Engineer: The target is a DUF5615 domain-containing protein from Cytophagales: MIFLLDANIPPSLQEDILEHQVIHVQSLTEGTATKDKEINDFSFENECVLITKDTDFYDSFLLTGKPPKLILVKLGNVRLRELRSYFRKNWKLIEELIQTHPLLILTKDSIKVTA

The starting nanobody is: QVQLVESGGGLVQAGGSLRLSCAASGLTFSSSTIAWFRRAPGKEREFVAAIVIIGGRTYYADSVKGRFTISRDHAKNTVSLQMNSLRPEDTAVYYCAAAEEILINGPDHESIYDYWGQGTRVTVSA

Modelled complex:
């Protein structure tokens, strides 16, 4: 699978996403200034899983089907170390879930697979 | 509608074993967390054990670790609690509870769980 990291996701998180291709929006032509429509179009065209903190992508997922798969990070204001620890600890579960559930909502204490 | 039905309660002597069962219906079992809580006479309801159905990760209260085992059966949509080395202080009404979430931390607070069974009584005699 291809994982697309939104601008609000630290690029170093890609080190915790094992055995998959990872693209950060900073590597796109407009970099971190890439607009939501462009992120959605890119994710749809390339069948990406978008990882973001921005709930606007939840709305576009529901209304338009773009991104085709979404991981919404709702951990609050956590440090990079805590975010990476969360993904390291839970990566096998997240990877398993996203194969059959196009929406995951990540919280401190749970993962929701329905809105 | 969601239903949780407990069974397997009864009277048992200290040192004995008992197996509780919780049959779940009306929820998406594979994306749920199922827990056991208990209420002893005169006490608040307390966490016993939980299982995250996908992946099978388990959690136990310290007071039951090594004695109780929670398990799942995907085919029957059931969760079981095997209770070994029972003590009189394990005497309680045992409740099955469910959340339609995949809990990864802190499954021990009752407010997390939206659905509750009616309970099954366990009495452990000296």
């Amino acid at each position: 699978m291809i994982f697309l990291l939104d601008a609000n996701i630290p690029p170093s998180l890609q080190e915790d996403i094992l055995e998959h291709q990872v693209i950060h929006v900073q590597s796109l032509t407009e970099g971190t200034a890439t607009k939501d429509k462009e992120i959605n179009d890119f994710s749809f065209e390339n069948e990406c899983v978008l990882i973001t903190k921005d709930t606007d992508f939840y709305d576009s997922f529901l209304l338009t089907g773009k991104p085709p798969k979404l991981i919404l990070v709702k951990l609050g204001n956590v440090r990079l170390r805590e975010l990476r620890s969360y993904f390291r600890k839970n990566w096998k579960l997240i990877e398993e879930l996203i194969q059959t559930h196009p929406l995951l909502i990540l919280t401190k204490d749970s993962i929701k697979v329905t809105a | 509608q969601v239903q949780l039905v407990e069974s397997g309660g009864g009277l048992v002597q200290a040192g004995g074993s008992l197996r509780l069962s919780c049959a779940a219906s009306g929820l998406t079992f594979s994306s749920s967390t199922i827990a056991w809580f208990r209420r002893a006479p005169g006490k608040e309801r307390e966490f016993v054990a939980a299982i995250v159905i996908i992946g099978g990760r388990t959690y136990y209260a310290d007071s039951v670790k090594g004695r109780f085992t929670i398990s799942r059966d995907h085919a029957k949509n059931t969760v079981s609690l095997q209770m070994n080395s029972l003590r009189p202080e394990d005497t309680a009404v045992y409740y099955c509870a469910a959340a339609e979430e995949i809990l990864i931390n802190g499954p021990d607070h009752e407010s997390i769980y939206d659905y509750w069974g009616q309970g099954t009584r366990v009495t452990v005699s000296a």

Analyst: The structures and binding changes are all computational predictions, not measurements.

Engineer: Numbering sequentially along each chain, the first round is I102W in the binder's CDR3. What happens?

Analyst: It is predicted to be deleterious. I102 rests against the target's helical L93 and L97 and shares a backbone hydrogen bond with its strand residue I111. With tryptophan the binder cannot be placed reliably, perhaps because the ring is too bulky.

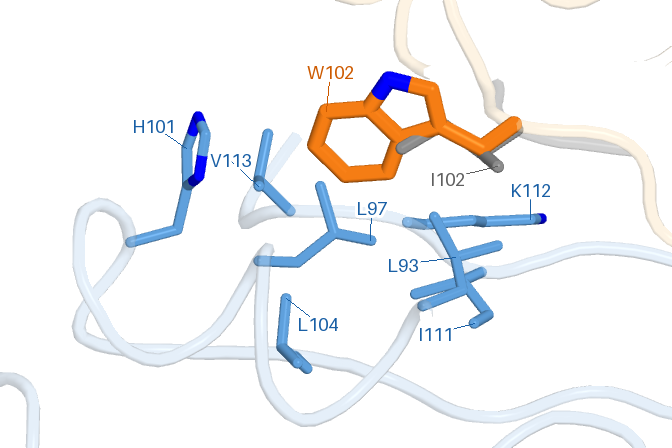
I102W near target L93, L97 and I111, with the old side chain gray, the new one orange and target residues blue. Throughout, dashed lines are the polar contacts of just the one model drawn; the description keeps to bonds found in a majority of the models.

Engineer: What about I54F, in CDR2?

Analyst: That is predicted to be strongly beneficial, and it becomes the parent for the next round. Isoleucine touches target E96 and L97; phenylalanine keeps both and reaches L93, probably covering more of the helix's hydrophobic surface. Binder E101 also gains a salt bridge to target K112.

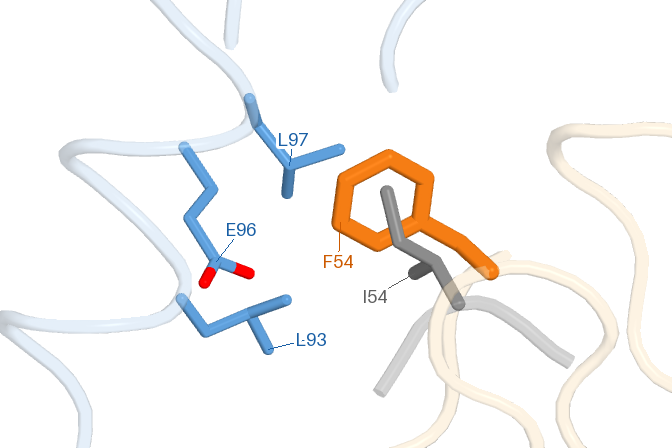
I54F beside target L93, E96 and L97.

Engineer: And G106N, in CDR3?

Analyst: The prediction is beneficial, so the parent takes it on. Glycine has no lasting contact with the target, whereas asparagine lies against target D109 and hydrogen-bonds to it. An amide donor is a natural partner for that acidic loop residue.

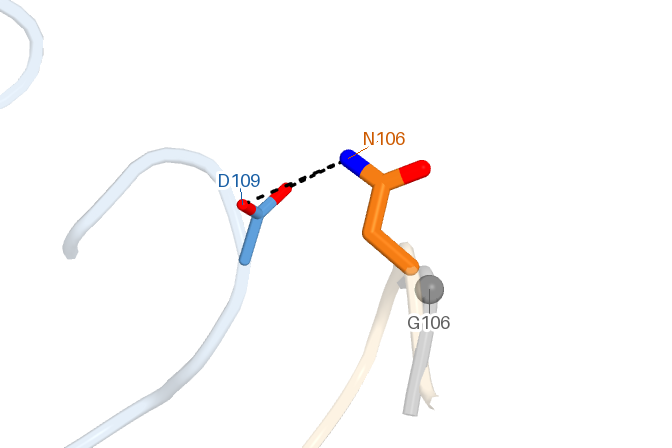
G106N beside target D109.

Engineer: How does I104N, also in CDR3, fare?

Analyst: It is predicted to be strongly deleterious. I104 sits against target Y86, D109 and S110, with a backbone hydrogen bond to D109. Asparagine yields no dependable bound structure. It is similar in size but polar, which suggests that nonpolar contact matters here.

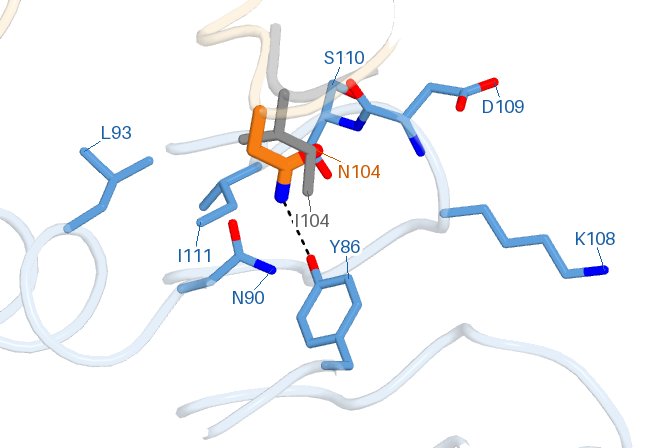
I104N near target Y86, D109 and S110.

Engineer: And I104Y?

Analyst: Strongly deleterious too, by prediction. The binder's placement is uncertain, so I can only infer that a large ring fits poorly where isoleucine meets target Y86.

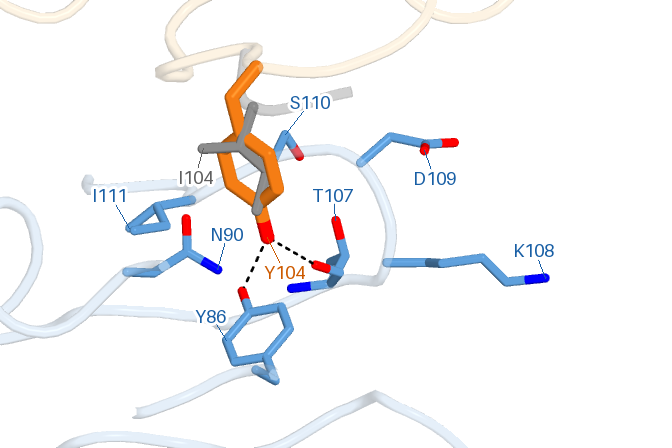
I104Y near target Y86, N90 and D109.

Engineer: What if I102Y and I104H come together?

Analyst: The pair is predicted to be highly deleterious. In the parent, I102 contacts target L93, L97 and I111, and both isoleucines make backbone hydrogen bonds to the target. Polar rings may unsettle this stretch, but no trustworthy complex emerges, and this round cannot divide the blame.

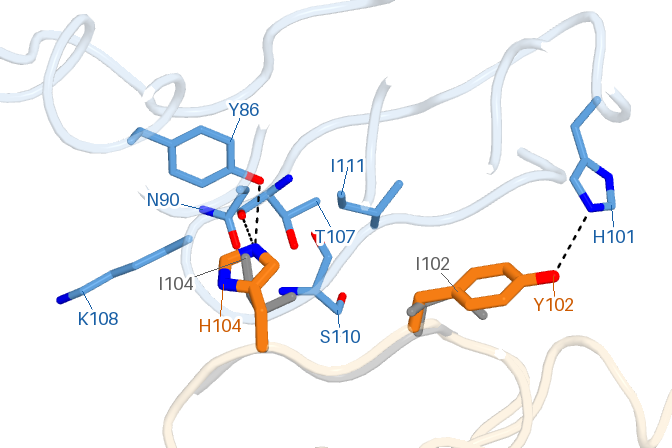
I102Y and I104H near target Y86, H101 and I111.

Engineer: What does I104V do?

Analyst: It is predicted to be deleterious. Valine keeps isoleucine's contacts and adds target N90 and I111, while binder L103 picks up target D109. Those contacts do not explain the decline.

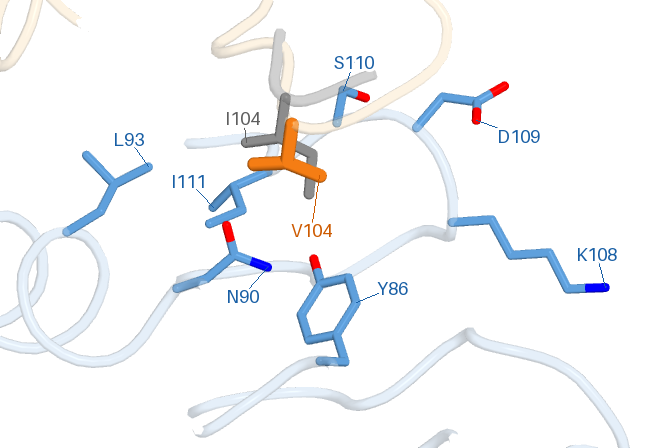
I104V among target Y86, N90, D109 and I111.

Engineer: And I104H alone?

Analyst: Again the prediction is deleterious. Histidine retains the old contacts, reaches target N90 and I111, and hydrogen-bonds to Y86 and the backbones of T107 and S110. Binder L103 gains contact with target D109, but binder N105 loses its hydrogen bond to the backbone of target K108. The new bonds may not repay that loss and the cost of burying a polar ring.

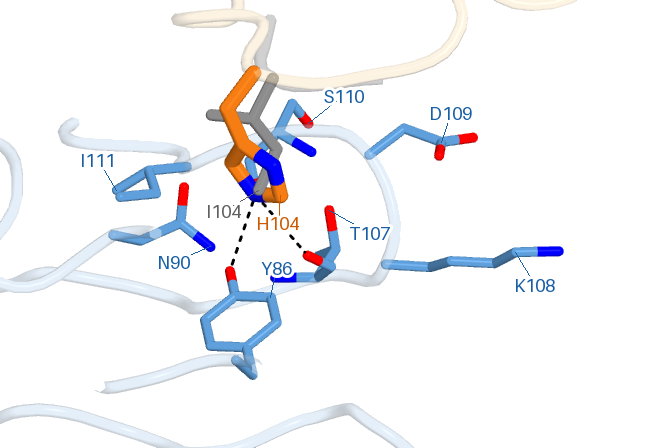
I104H among target Y86, T107, K108 and S110.

Engineer: How about E101K, in CDR3, with I104V?

Analyst: Together they are predicted to be strongly deleterious. E101 hydrogen-bonds to target S110 and forms a salt bridge with target K112; lysine merely touches S110. Valine makes the same contacts as it does alone, and binder R57 gains a hydrogen bond to target N90. Since I104V alone costs less, the charge reversal probably adds harm by putting a positive group near K112.

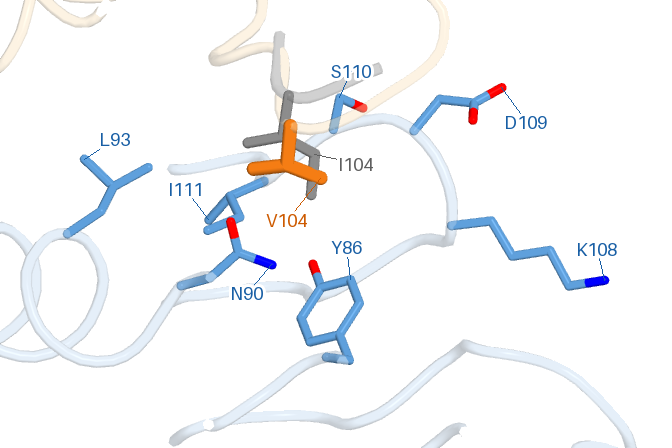
I104V near target Y86, N90 and S110.

Engineer: What about I102S?

Analyst: A strongly deleterious effect is predicted, with no reliable binding arrangement. Small, polar serine presumably cannot replace isoleucine's hydrophobic contact with target L93, L97 and I111. Taken with tryptophan, this points to a medium-sized nonpolar side chain.

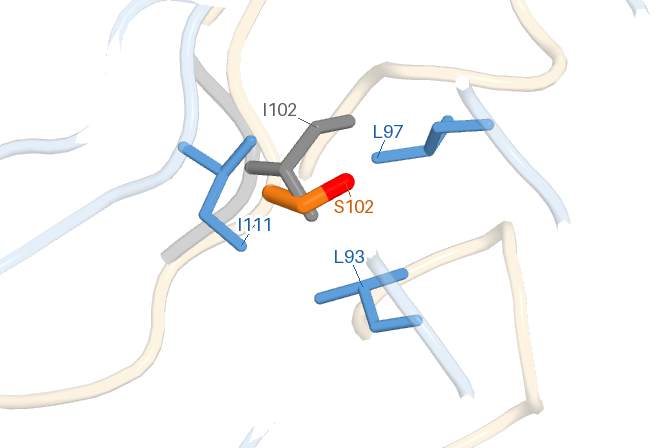
I102S beside target L93, L97 and I111.

Engineer: What comes of G55N in CDR2 with I112L in CDR3?

Analyst: The combination is predicted to be beneficial, and both substitutions enter the parent. Binder G55 has no persistent contact, while N55 grazes target L93. Binder I112 only brushes target D109, while leucine settles against it. Its different branching may improve the fit, but neither substitution can be credited separately.

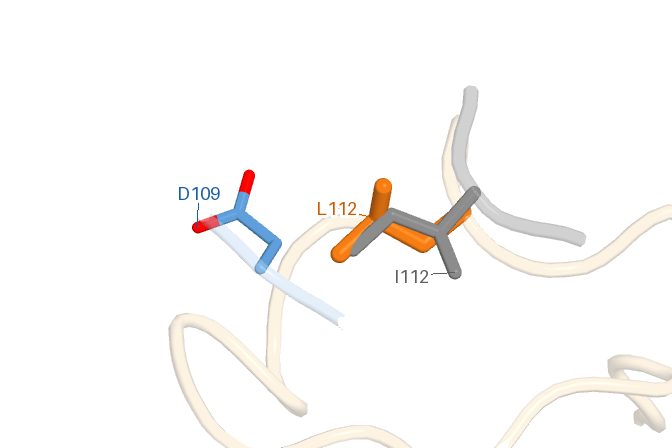
I112L beside target D109.

Engineer: How does I104V do on this parent?

Analyst: Here it is predicted to be neutral. Isoleucine contacts target Y86 and D109. Valine gives up Y86, keeps D109 and its backbone bond, touches N90, S110 and I111, and adds a backbone hydrogen bond to target K89. These changes may balance, so tolerance of valine seems to depend on the surrounding design. The parent keeps isoleucine.

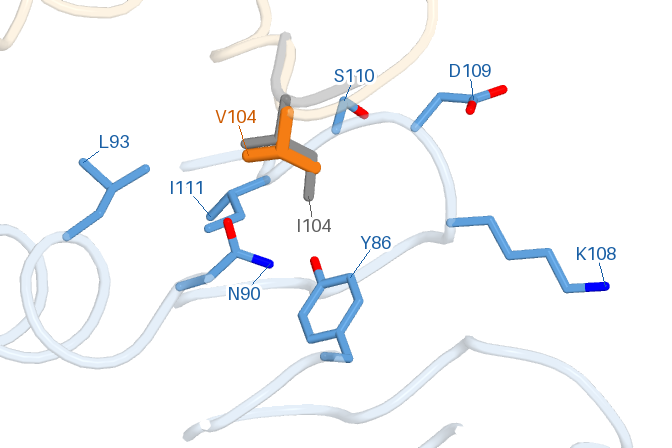
I104V among target N90, D109, S110 and I111.

Engineer: And I104Y on this parent?

Analyst: It is still predicted to be strongly deleterious. Isoleucine's fit against target Y86 and D109 gives way to an uncertain complex, again consistent with limited room.

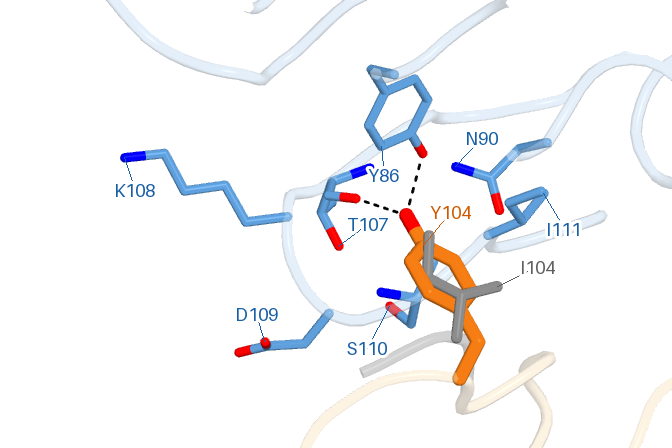
I104Y near target Y86, D109 and I111.

Engineer: What about F54Y with N106G?

Analyst: That round is predicted to be deleterious. Tyrosine keeps target L93 and L97 but loses E96. Glycine gives up asparagine's contact and hydrogen bond with target D109, and neighbouring binder N105 loses its own contact and backbone bond there. The earlier G106N result suggests that the reversal contributes, though tyrosine's share is unknown.

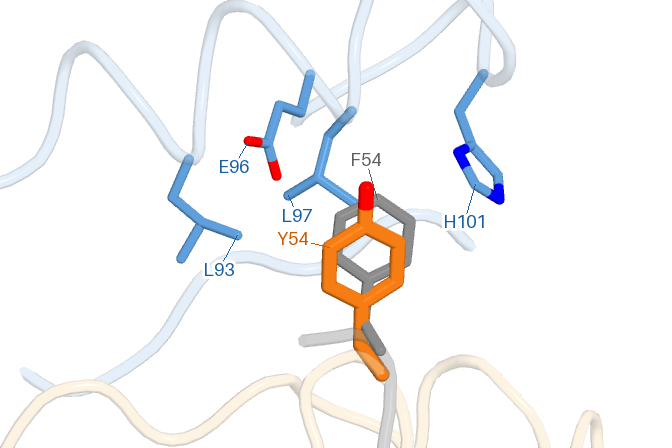
F54Y beside target L93, E96 and L97.

Engineer: And S31F, in CDR1, with I104Q?

Analyst: The predicted effect is strongly deleterious. Serine only skims target V113 and T114, whereas phenylalanine lies against target H101 and V113. Glutamine keeps isoleucine's contacts with target D109, adds S110, and trades packing against Y86 for a hydrogen bond to it. Other polar replacements at 104 make glutamine the likelier cause, but the two substitutions are not separated.

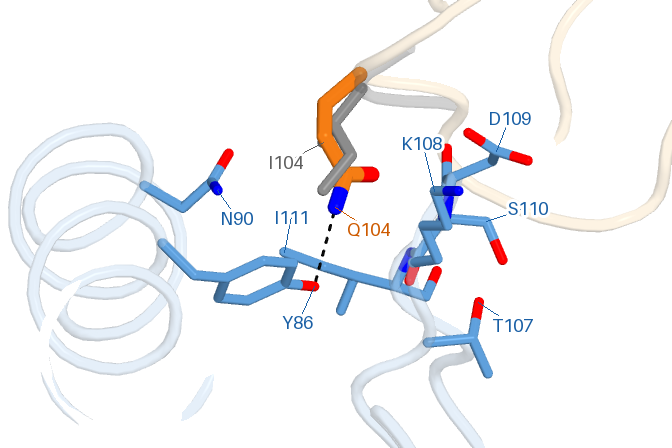
I104Q among target Y86, D109 and S110.

Engineer: Which design is best overall?

Analyst: The one carrying I54F, G55N, G106N and I112L. Together they are predicted to be strongly beneficial relative to the start, and the interface is modelled with confidence. Its sequence is: QVQLVESGGGLVQAGGSLRLSCAASGLTFSSSTIAWFRRAPGKEREFVAAIVIFNGRTYYADSVKGRFTISRDHAKNTVSLQMNSLRPEDTAVYYCAAAEEILINNPDHESLYDYWGQGTRVTVSA

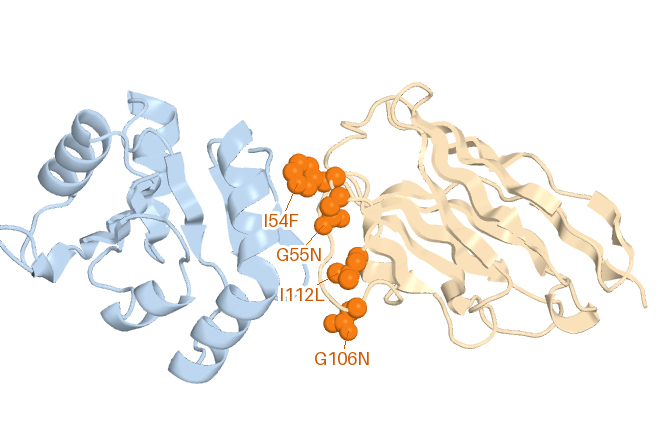
The whole final complex, with the target pale blue, the binder pale orange and side chains that differ from the start as orange spheres.

Engineer: What does this target want from a binder?

Analyst: The predictions favor hydrophobic cover for target L93 and L97, supplied by phenylalanine at binder position 54 and isoleucine at 102. They also favor a CDR3 whose backbone hydrogen-bonds to target I111 and D109, with a compact, branched, nonpolar side chain at 104. Isoleucine is the safest there, with valine matching it only in one parent.

Around that core, they favor an acidic binder residue at 101 facing target S110 and K112, and binder N105, N106 and L112 gathered at target D109. Leucine's benefit is seen only together with binder N55.

They argue against very large or small polar side chains at 102, polar or aromatic ones at 104, and probably a positive charge at 101 or glycine at 106. At 104, extra hydrogen bonds are not expected to make up for losing a well-fitting nonpolar side chain.